# Mutating a minibinder against SsrA-binding protein

The target is bacterial SsrA-binding protein.

Target sequence: MSGIKIVAENRKARHDYEIIETFEAGLALTGSEVKSLRAGSCQLKDAYVAFKGNEAYLQKAHISEYKASSYNNHHPERLRKLLLHKHELEKIHGATREKGYSCVPLKVYFKKGWAKVQIALVRGKKRQDKRQTIKKKEAQREMQRQLKKSRR

Starting binder sequence: EKFKSYEEAVEAAEKRGDEDVARFLREQMTEKQVRKMTKEQLEEMVEWYKRYGSVEVLYAFAPEEE

Folding the sequences together gives this model.
Amino acid sequence: MSGIKIVAENRKARHDYEIIETFEAGLALTGSEVKSLRAGSCQLKDAYVAFKGNEAYLQKAHISEYKASSYNNHHPERLRKLLLHKHELEKIHGATREKGYSCVPLKVYFKKGWAKVQIALVRGKKRQDKRQTIKKKEAQREMQRQLKKSRR
Amino acid sequence: EKFKSYEEAVEAAEKRGDEDVARFLREQMTEKQVRKMTKEQLEEMVEWYKRYGSVEVLYAFAPEEE
Repeated sequence: MSGIKIVAENRKARHDYEIIETFEAGLALTGSEVKSLRAGSCQLKDAYVAFKGNEAYLQKAHISEYKASSYNNHHPERLRKLLLHKHELEKIHGATREKGYSCVPLKVYFKKGWAKVQIALVRGKKRQDKRQTIKKKEAQREMQRQLKKSRR
Repeated sequence: EKFKSYEEAVEAAEKRGDEDVARFLREQMTEKQVRKMTKEQLEEMVEWYKRYGSVEVLYAFAPEEE
């Protein structure tokens, strides 16, 4: 059987950013959060990785409360520590201090029963420049064609 | 790569000197969950727990029942 079960993907991040490098991190969770993730409850669209001291945290990842739990539930956007090796922490932290770079989650999944998050060092794409340039060239070519017809 | 019994997994955690991990296996996981764990998974649980010192680390490693 497959050892990977995807819970959530960050489609916005894949659209908005150029991916430089990816890392697999563990995720510190409460018992109710694990249950919610297994039920498929996770939204990553506004989530990002931030450093507090020498540790990385996943911020603004939404894991809904587990409905079958009456007690010991969690705040949906609780700050959650990422489990990364020291060399990974240093590499990511160093890179995110450079202008234009950030770190965001791409997907949350279970791998052989473990909750994991794929995070990525990213930078902004030159948004729509290619498509807008093509549209401008096409409009300009059409305008020039019409001008040539009117010149006699 | 899986443990053959619940007791084997708990003994492996104790042998590594990680009583907190062994206690977590006994108190927070079902025998069915523990029997689904691999030896590699236990080693990673112990490593991450030693580094972070929080039970929240351990919940991420609990296999889904059934």

All structures and binding outcomes here are computational estimates, and none has been measured.

## Design 1: R51L+F61L

Leucine replaces binder R51 in helix 4 and F61 in a loop. The starting binder, which is the current lead, has no reliable placement on the target, so neither residue has assignable contacts. The design scores below the lead. Its placement is also uncertain, leaving the drop unexplained.

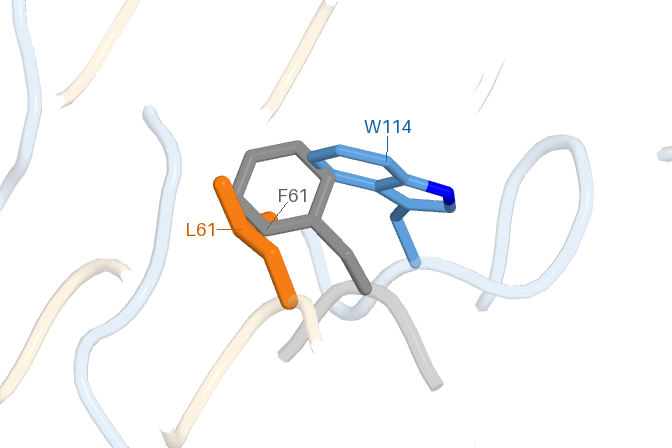
F61L near target W114, with the old side chain in gray, the new one in orange and the target in blue. Here and below, any dashes link polar atoms that lie close in one sampled model; a bond that most other predictions lack is treated as absent in the text.

## Design 2: E40Y

Binder E40 in helix 4, with no established partner, becomes an aromatic tyrosine. The mutation is expected to hurt. No trustworthy binding mode emerges to show why.

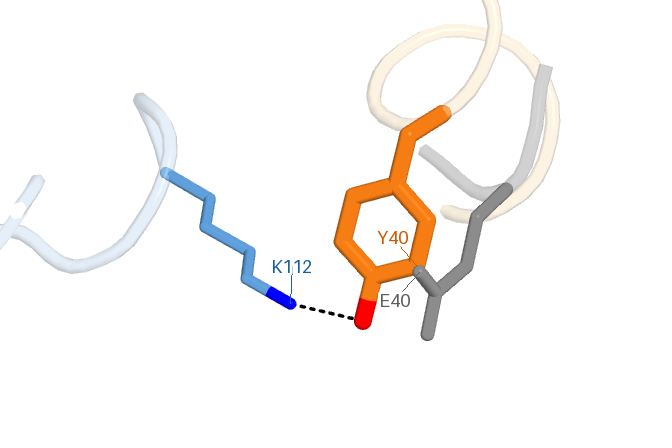
E40Y beside target K112.

## Design 3: E44F+E64N

Two binder acids with unknown contacts change: E44 in helix 4 to phenylalanine, and loop residue E64 to asparagine. The calculation disfavors the pair. The complex remains ill defined, and the two effects cannot be separated.

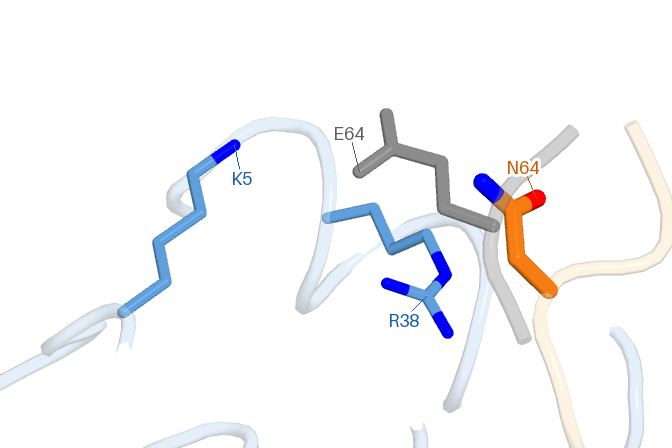
E64N with target K5 and R38.

## Design 4: P63Y

Tyrosine replaces binder loop residue P63, whose contacts are unresolved. This design is expected to be a weaker binder than the current lead. Losing proline may loosen the loop, but there is no dependable structure to check this against.

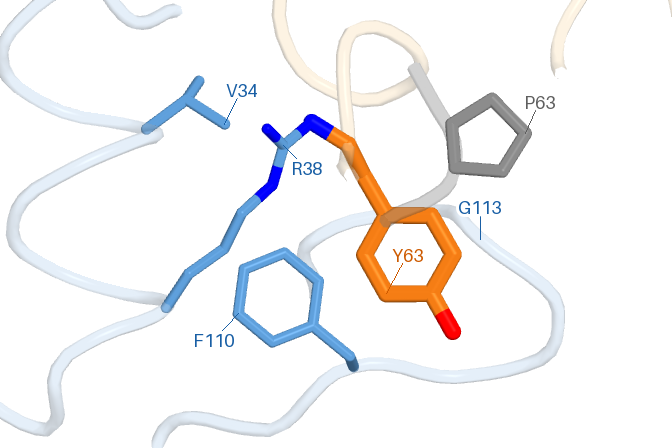
P63Y among target V34, R38, F110 and G113.

## Design 5: Q41V

Binder Q41 in helix 4, also without a defined partner, becomes a small, nonpolar valine. The design scores about level with the current lead and is not kept. V41 only grazes target K112, perhaps too lightly to matter.

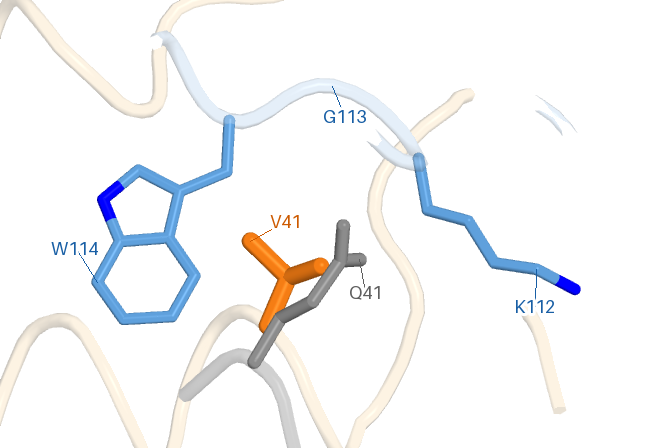
Q41V near target K112, G113 and W114.

## Design 6: A60L

In binder helix 5, A60 has no assignable contacts and grows to leucine. The result scores below the current lead. The position may have little room for bulk, though the docking is too uncertain to tell.

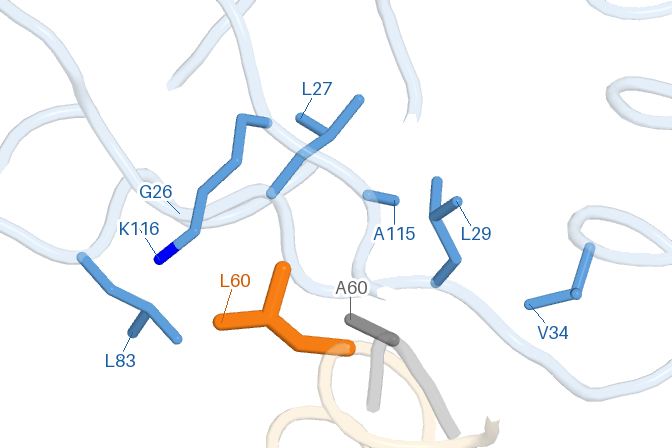
A60L with target residues including L27, L29, V34, L83 and A115.

## Design 7: E56L+E64T

Binder E56 in helix 5 becomes leucine and loop residue E64 becomes threonine, removing two charges whose partners are undetermined. Together they are expected to hurt. The binder still finds no clear site, so contacts offer no explanation.

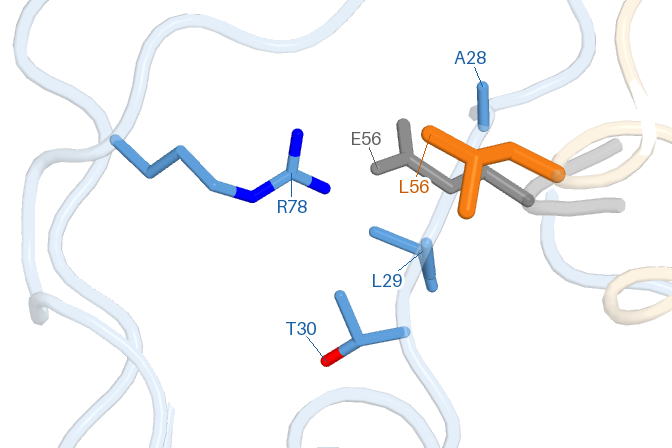
E56L beside target A28, L29, T30 and R78.

## Design 8: E44K

This mutation reverses the charge of binder E44 in helix 4, whose surroundings on the target are unknown. It is disfavored by the calculation. K44 cannot be placed reliably either, and the starting sequence remains the current lead.

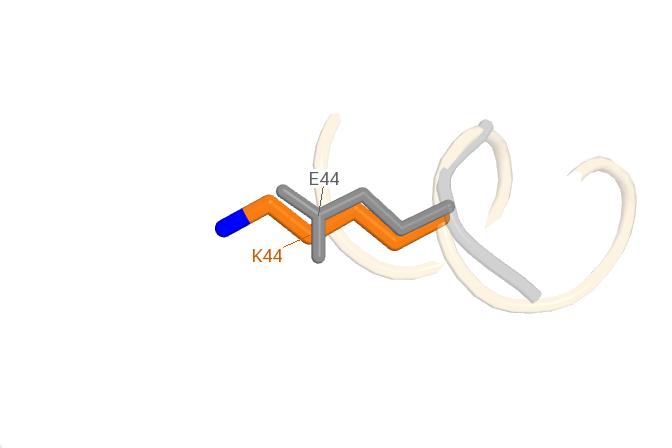
E44K, with the old binder overlaid on the new pose and no target residue near enough to draw.

## Design 9: Y59N+A60S

Neighbors in binder helix 5, neither with defined contacts, change together: Y59 shrinks to asparagine and A60 gains a hydroxyl as serine. The design scores above the current lead and replaces it.

A defined interface now appears. N59 hydrogen-bonds to the backbone of target L29 and rests against T30. S60 lies against target W114 and forms a backbone-to-backbone hydrogen bond with A115. Compact polar side chains plausibly let the two main chains approach, although neither mutation can be credited alone.

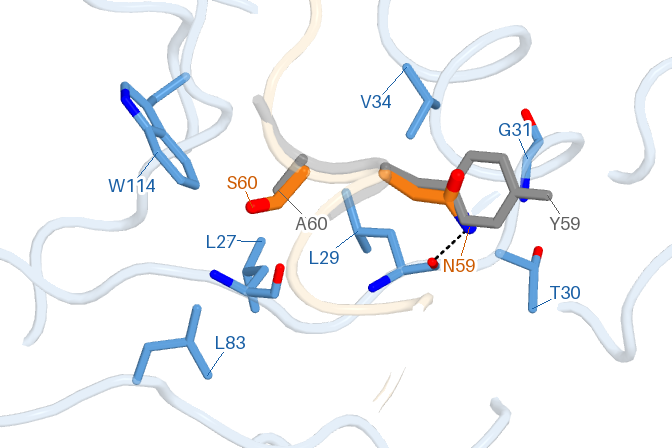
Y59N+A60S with target residues including L29, T30, V34 and W114.

## Design 10: E14R+D20I+W48Y+V57I

Binder E14 in helix 1 and D20 in helix 2 make no persistent target contact. W48 in helix 4 covers target L83, L84 and H85, while V57 in helix 5 also meets L83. With these changed to arginine, isoleucine, tyrosine and isoleucine respectively, the design is expected to be a weaker binder.

The binding mode becomes uncertain again. A smaller ring at 48 and extra bulk at 57 may disturb the fit around target L83, but the other mutations could also contribute.

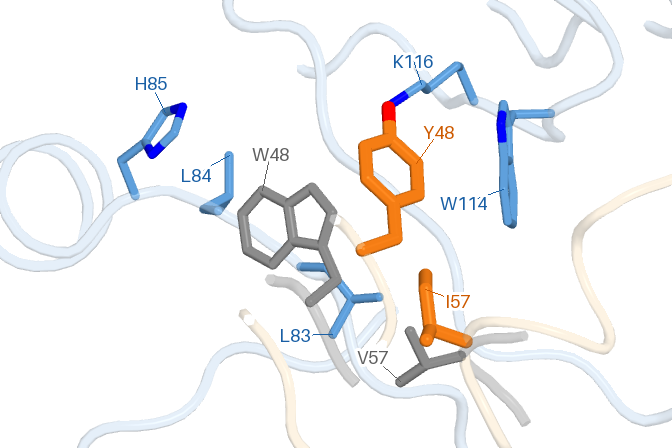
W48Y+V57I with target L83, L84, H85, W114 and K116.

## Design 11: A62N

Binder loop residue A62, which shares a main-chain hydrogen bond with target G113, becomes asparagine. The mutation is expected to help and joins the current lead.

N62 keeps that bond, contacts target V34 and hydrogen-bonds to target R38 through both backbone and side chain. Binder E64 also settles against R38 in a salt bridge. The amide probably helps anchor the loop at this arginine, which is a good hydrogen-bond donor.

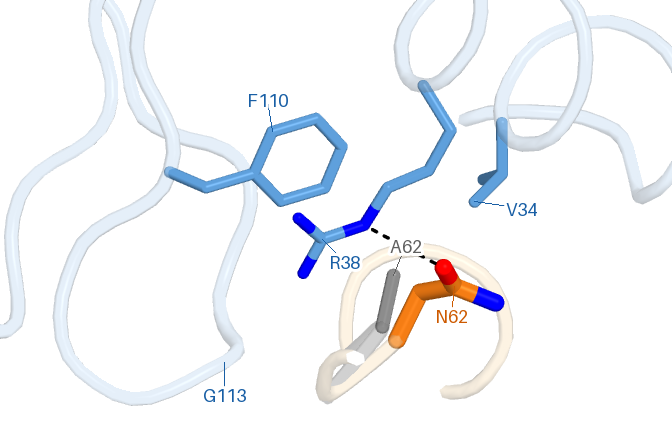
A62N among target V34, R38, F110 and G113.

## Design 12: W48M

Flexible methionine replaces binder W48, whose ring lies across target L83, L84 and H85. The design scores far below the current lead. The binder can no longer be placed with confidence. Since this is the only change, the broad, rigid indole looks like an anchor that a slimmer hydrophobic chain cannot replace.

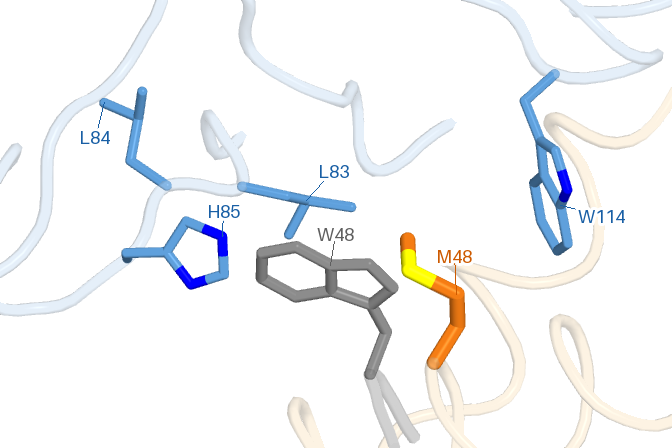
W48M beside target L83, L84, H85 and W114.

## Design 13: Y6K

Binder Y6 in helix 1, which has no lasting contact with the target, becomes lysine. The calculation strongly favors this design, making it the current lead.

K6 does not engage the target either, and binder S60 loses its contact with target W114 and a hydrogen bond to the L27 backbone. The contacts do not explain the gain. An effect on the binder's own fold or overall charge is possible.

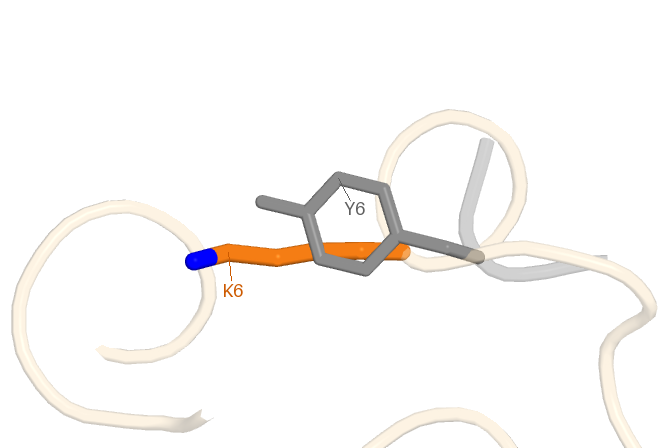
Y6K, with no target residue close enough to show.

## Design 14: F24Y+M29L+Q41N+M45L

Binder F24 in helix 2 and loop residue M29, both without stable target contacts, become tyrosine and leucine. In helix 4, Q41, which hydrogen-bonds to the backbone of target K112, shortens to asparagine, and M45, which leans on target W114, becomes leucine. The design is expected to be a stronger binder, and all four mutations carry forward.

Binder Y24 and L29 still make no regular contact. N41 gives up the K112 bond and merely brushes target W114, while L45 stays against that ring. Binder W48, N59 and P63 gain contacts with target W114, V34 and G113 respectively, although N62 loses its side-chain bond to R38. Snugger packing may outweigh the lost hydrogen bonds, but no single mutation is isolated.

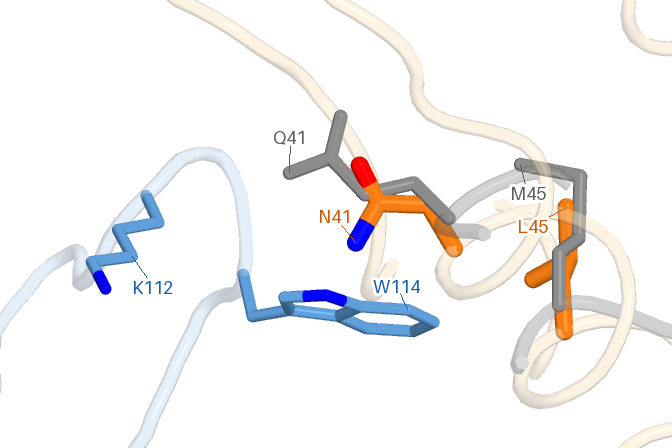
Q41N+M45L near target K112 and W114.

## Design 15: N41Q+S54P+N59E+N62A

Binder N41, at the edge of target W114, reverts to glutamine, and loop residue S54, with no consistent partner, becomes proline. N59, which bonds to the target L29 backbone and touches T30 and V34, becomes glutamate. N62, which meets target V34, R38 and G113, returns to alanine. The combination is expected to hurt badly.

No reliable docking survives. A longer, charged residue may fit poorly at 59, and proline may strain the loop before helix 5, but the cause could be shared among all four.

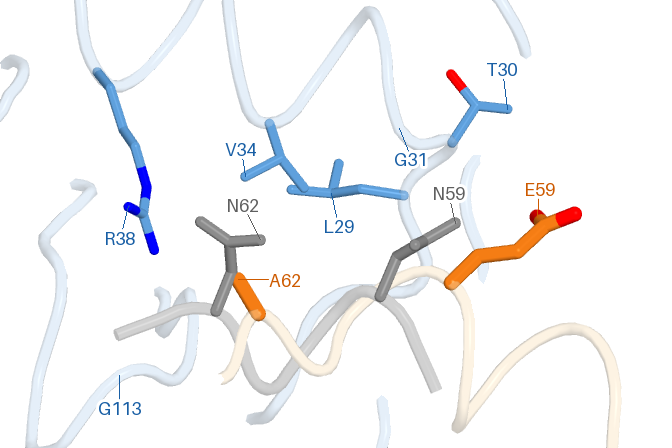
N59E+N62A with target L29, T30, G31, V34, R38 and G113.

## Design 16: L45V+V57M

Binder L45, against target W114, shrinks to valine, while V57, against target L83, lengthens to methionine. The pair is heavily disfavored by the calculation.

Both residues keep their partners, but the surroundings change. Binder E44 gains a hydrogen bond to target W114, and S60 regains its contacts with target L27 and W114. Meanwhile, target E55 loses a salt bridge with binder R51 and a hydrogen bond with binder Y52, and binder E56 leaves target T30. The altered sizes may shift the helices enough to break valuable polar contacts.

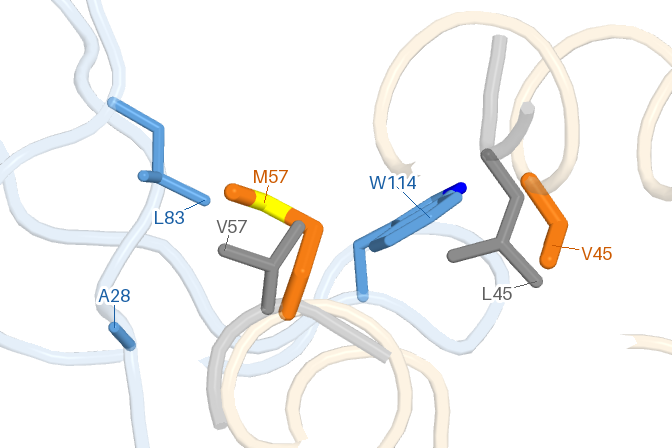
L45V+V57M beside target A28, L83 and W114.

## Design 17: V46I+W48R+S60G+N62A

In binder helix 4, V46, with no sustained target contact, becomes isoleucine, and W48, spanning target L83, L84, H85 and W114, becomes arginine. S60, backbone-bonded to target A115, becomes glycine, and N62, at target V34, R38 and G113, becomes alanine. This design is expected to be a much weaker binder than the current lead.

I46 gains no partner. R48 retains target L83 and W114 but loses L84 and H85, and brings its positive charge close to target K116. G60 and A62 keep the backbone bonds, though the contact between 62 and target V34 disappears. The links from binder R51 and Y52 to target E55, and from E56 to target T30, also break. Lost aromatic packing and charge repulsion are likely contributors.

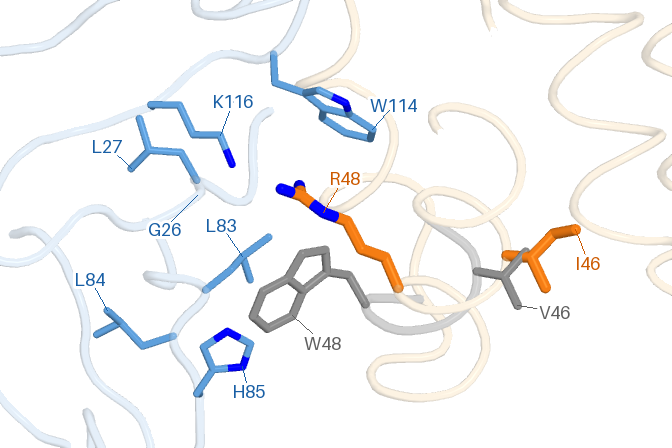
V46I+W48R with target residues including L83, L84, H85, W114 and K116.

## The resulting binder

Design 14 is the best overall. It carries Y6K+F24Y+M29L+Q41N+M45L+Y59N+A60S+A62N, scores far above the start and has a confidently predicted interface.

Final binder sequence: EKFKSKEEAVEAAEKRGDEDVARYLREQLTEKQVRKMTKENLEELVEWYKRYGSVEVLNSFNPEEE

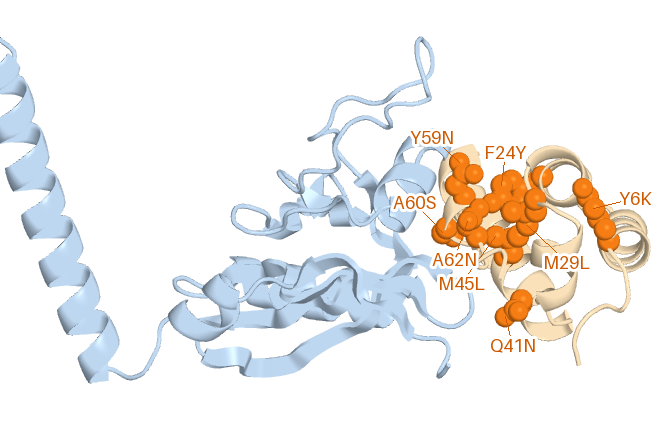
The whole final complex, with the target in pale blue, the binder in pale orange and side chains that differ from the start as orange spheres.

## What the predictions favor against this target

The predictions favor a hydrophobic center over target L83 and W114. Binder W48 spans both and has the clearest support, since replacing it alone is very costly. Binder E44, L45 and F61 also lie against W114, while Y52 and V57 cover L83. Alongside, binder R51 and Y52 bond to target E55 and the L84 backbone, suggesting a need for a positive charge and hydrogen-bond donors there.

Helix 5 and the following loop grip the target's main chain, with binder E56, S60 and N62 pairing with target L29, A115 and G113. Compact polar residues are favored here: N59 together with S60, and N62. Binder P63 rests on target G113, and acidic E64 forms a salt bridge with target K5 while touching R38. Away from the interface, lysine at binder position 6 is strongly favored for reasons that remain unclear.

The calculations argue against giving up the indole at 48. More tentatively, they disfavor a positive charge near target K116, bulk at binder positions 59 and 60, and resizing L45 and V57 together, which keeps their own contacts but loses those with target E55.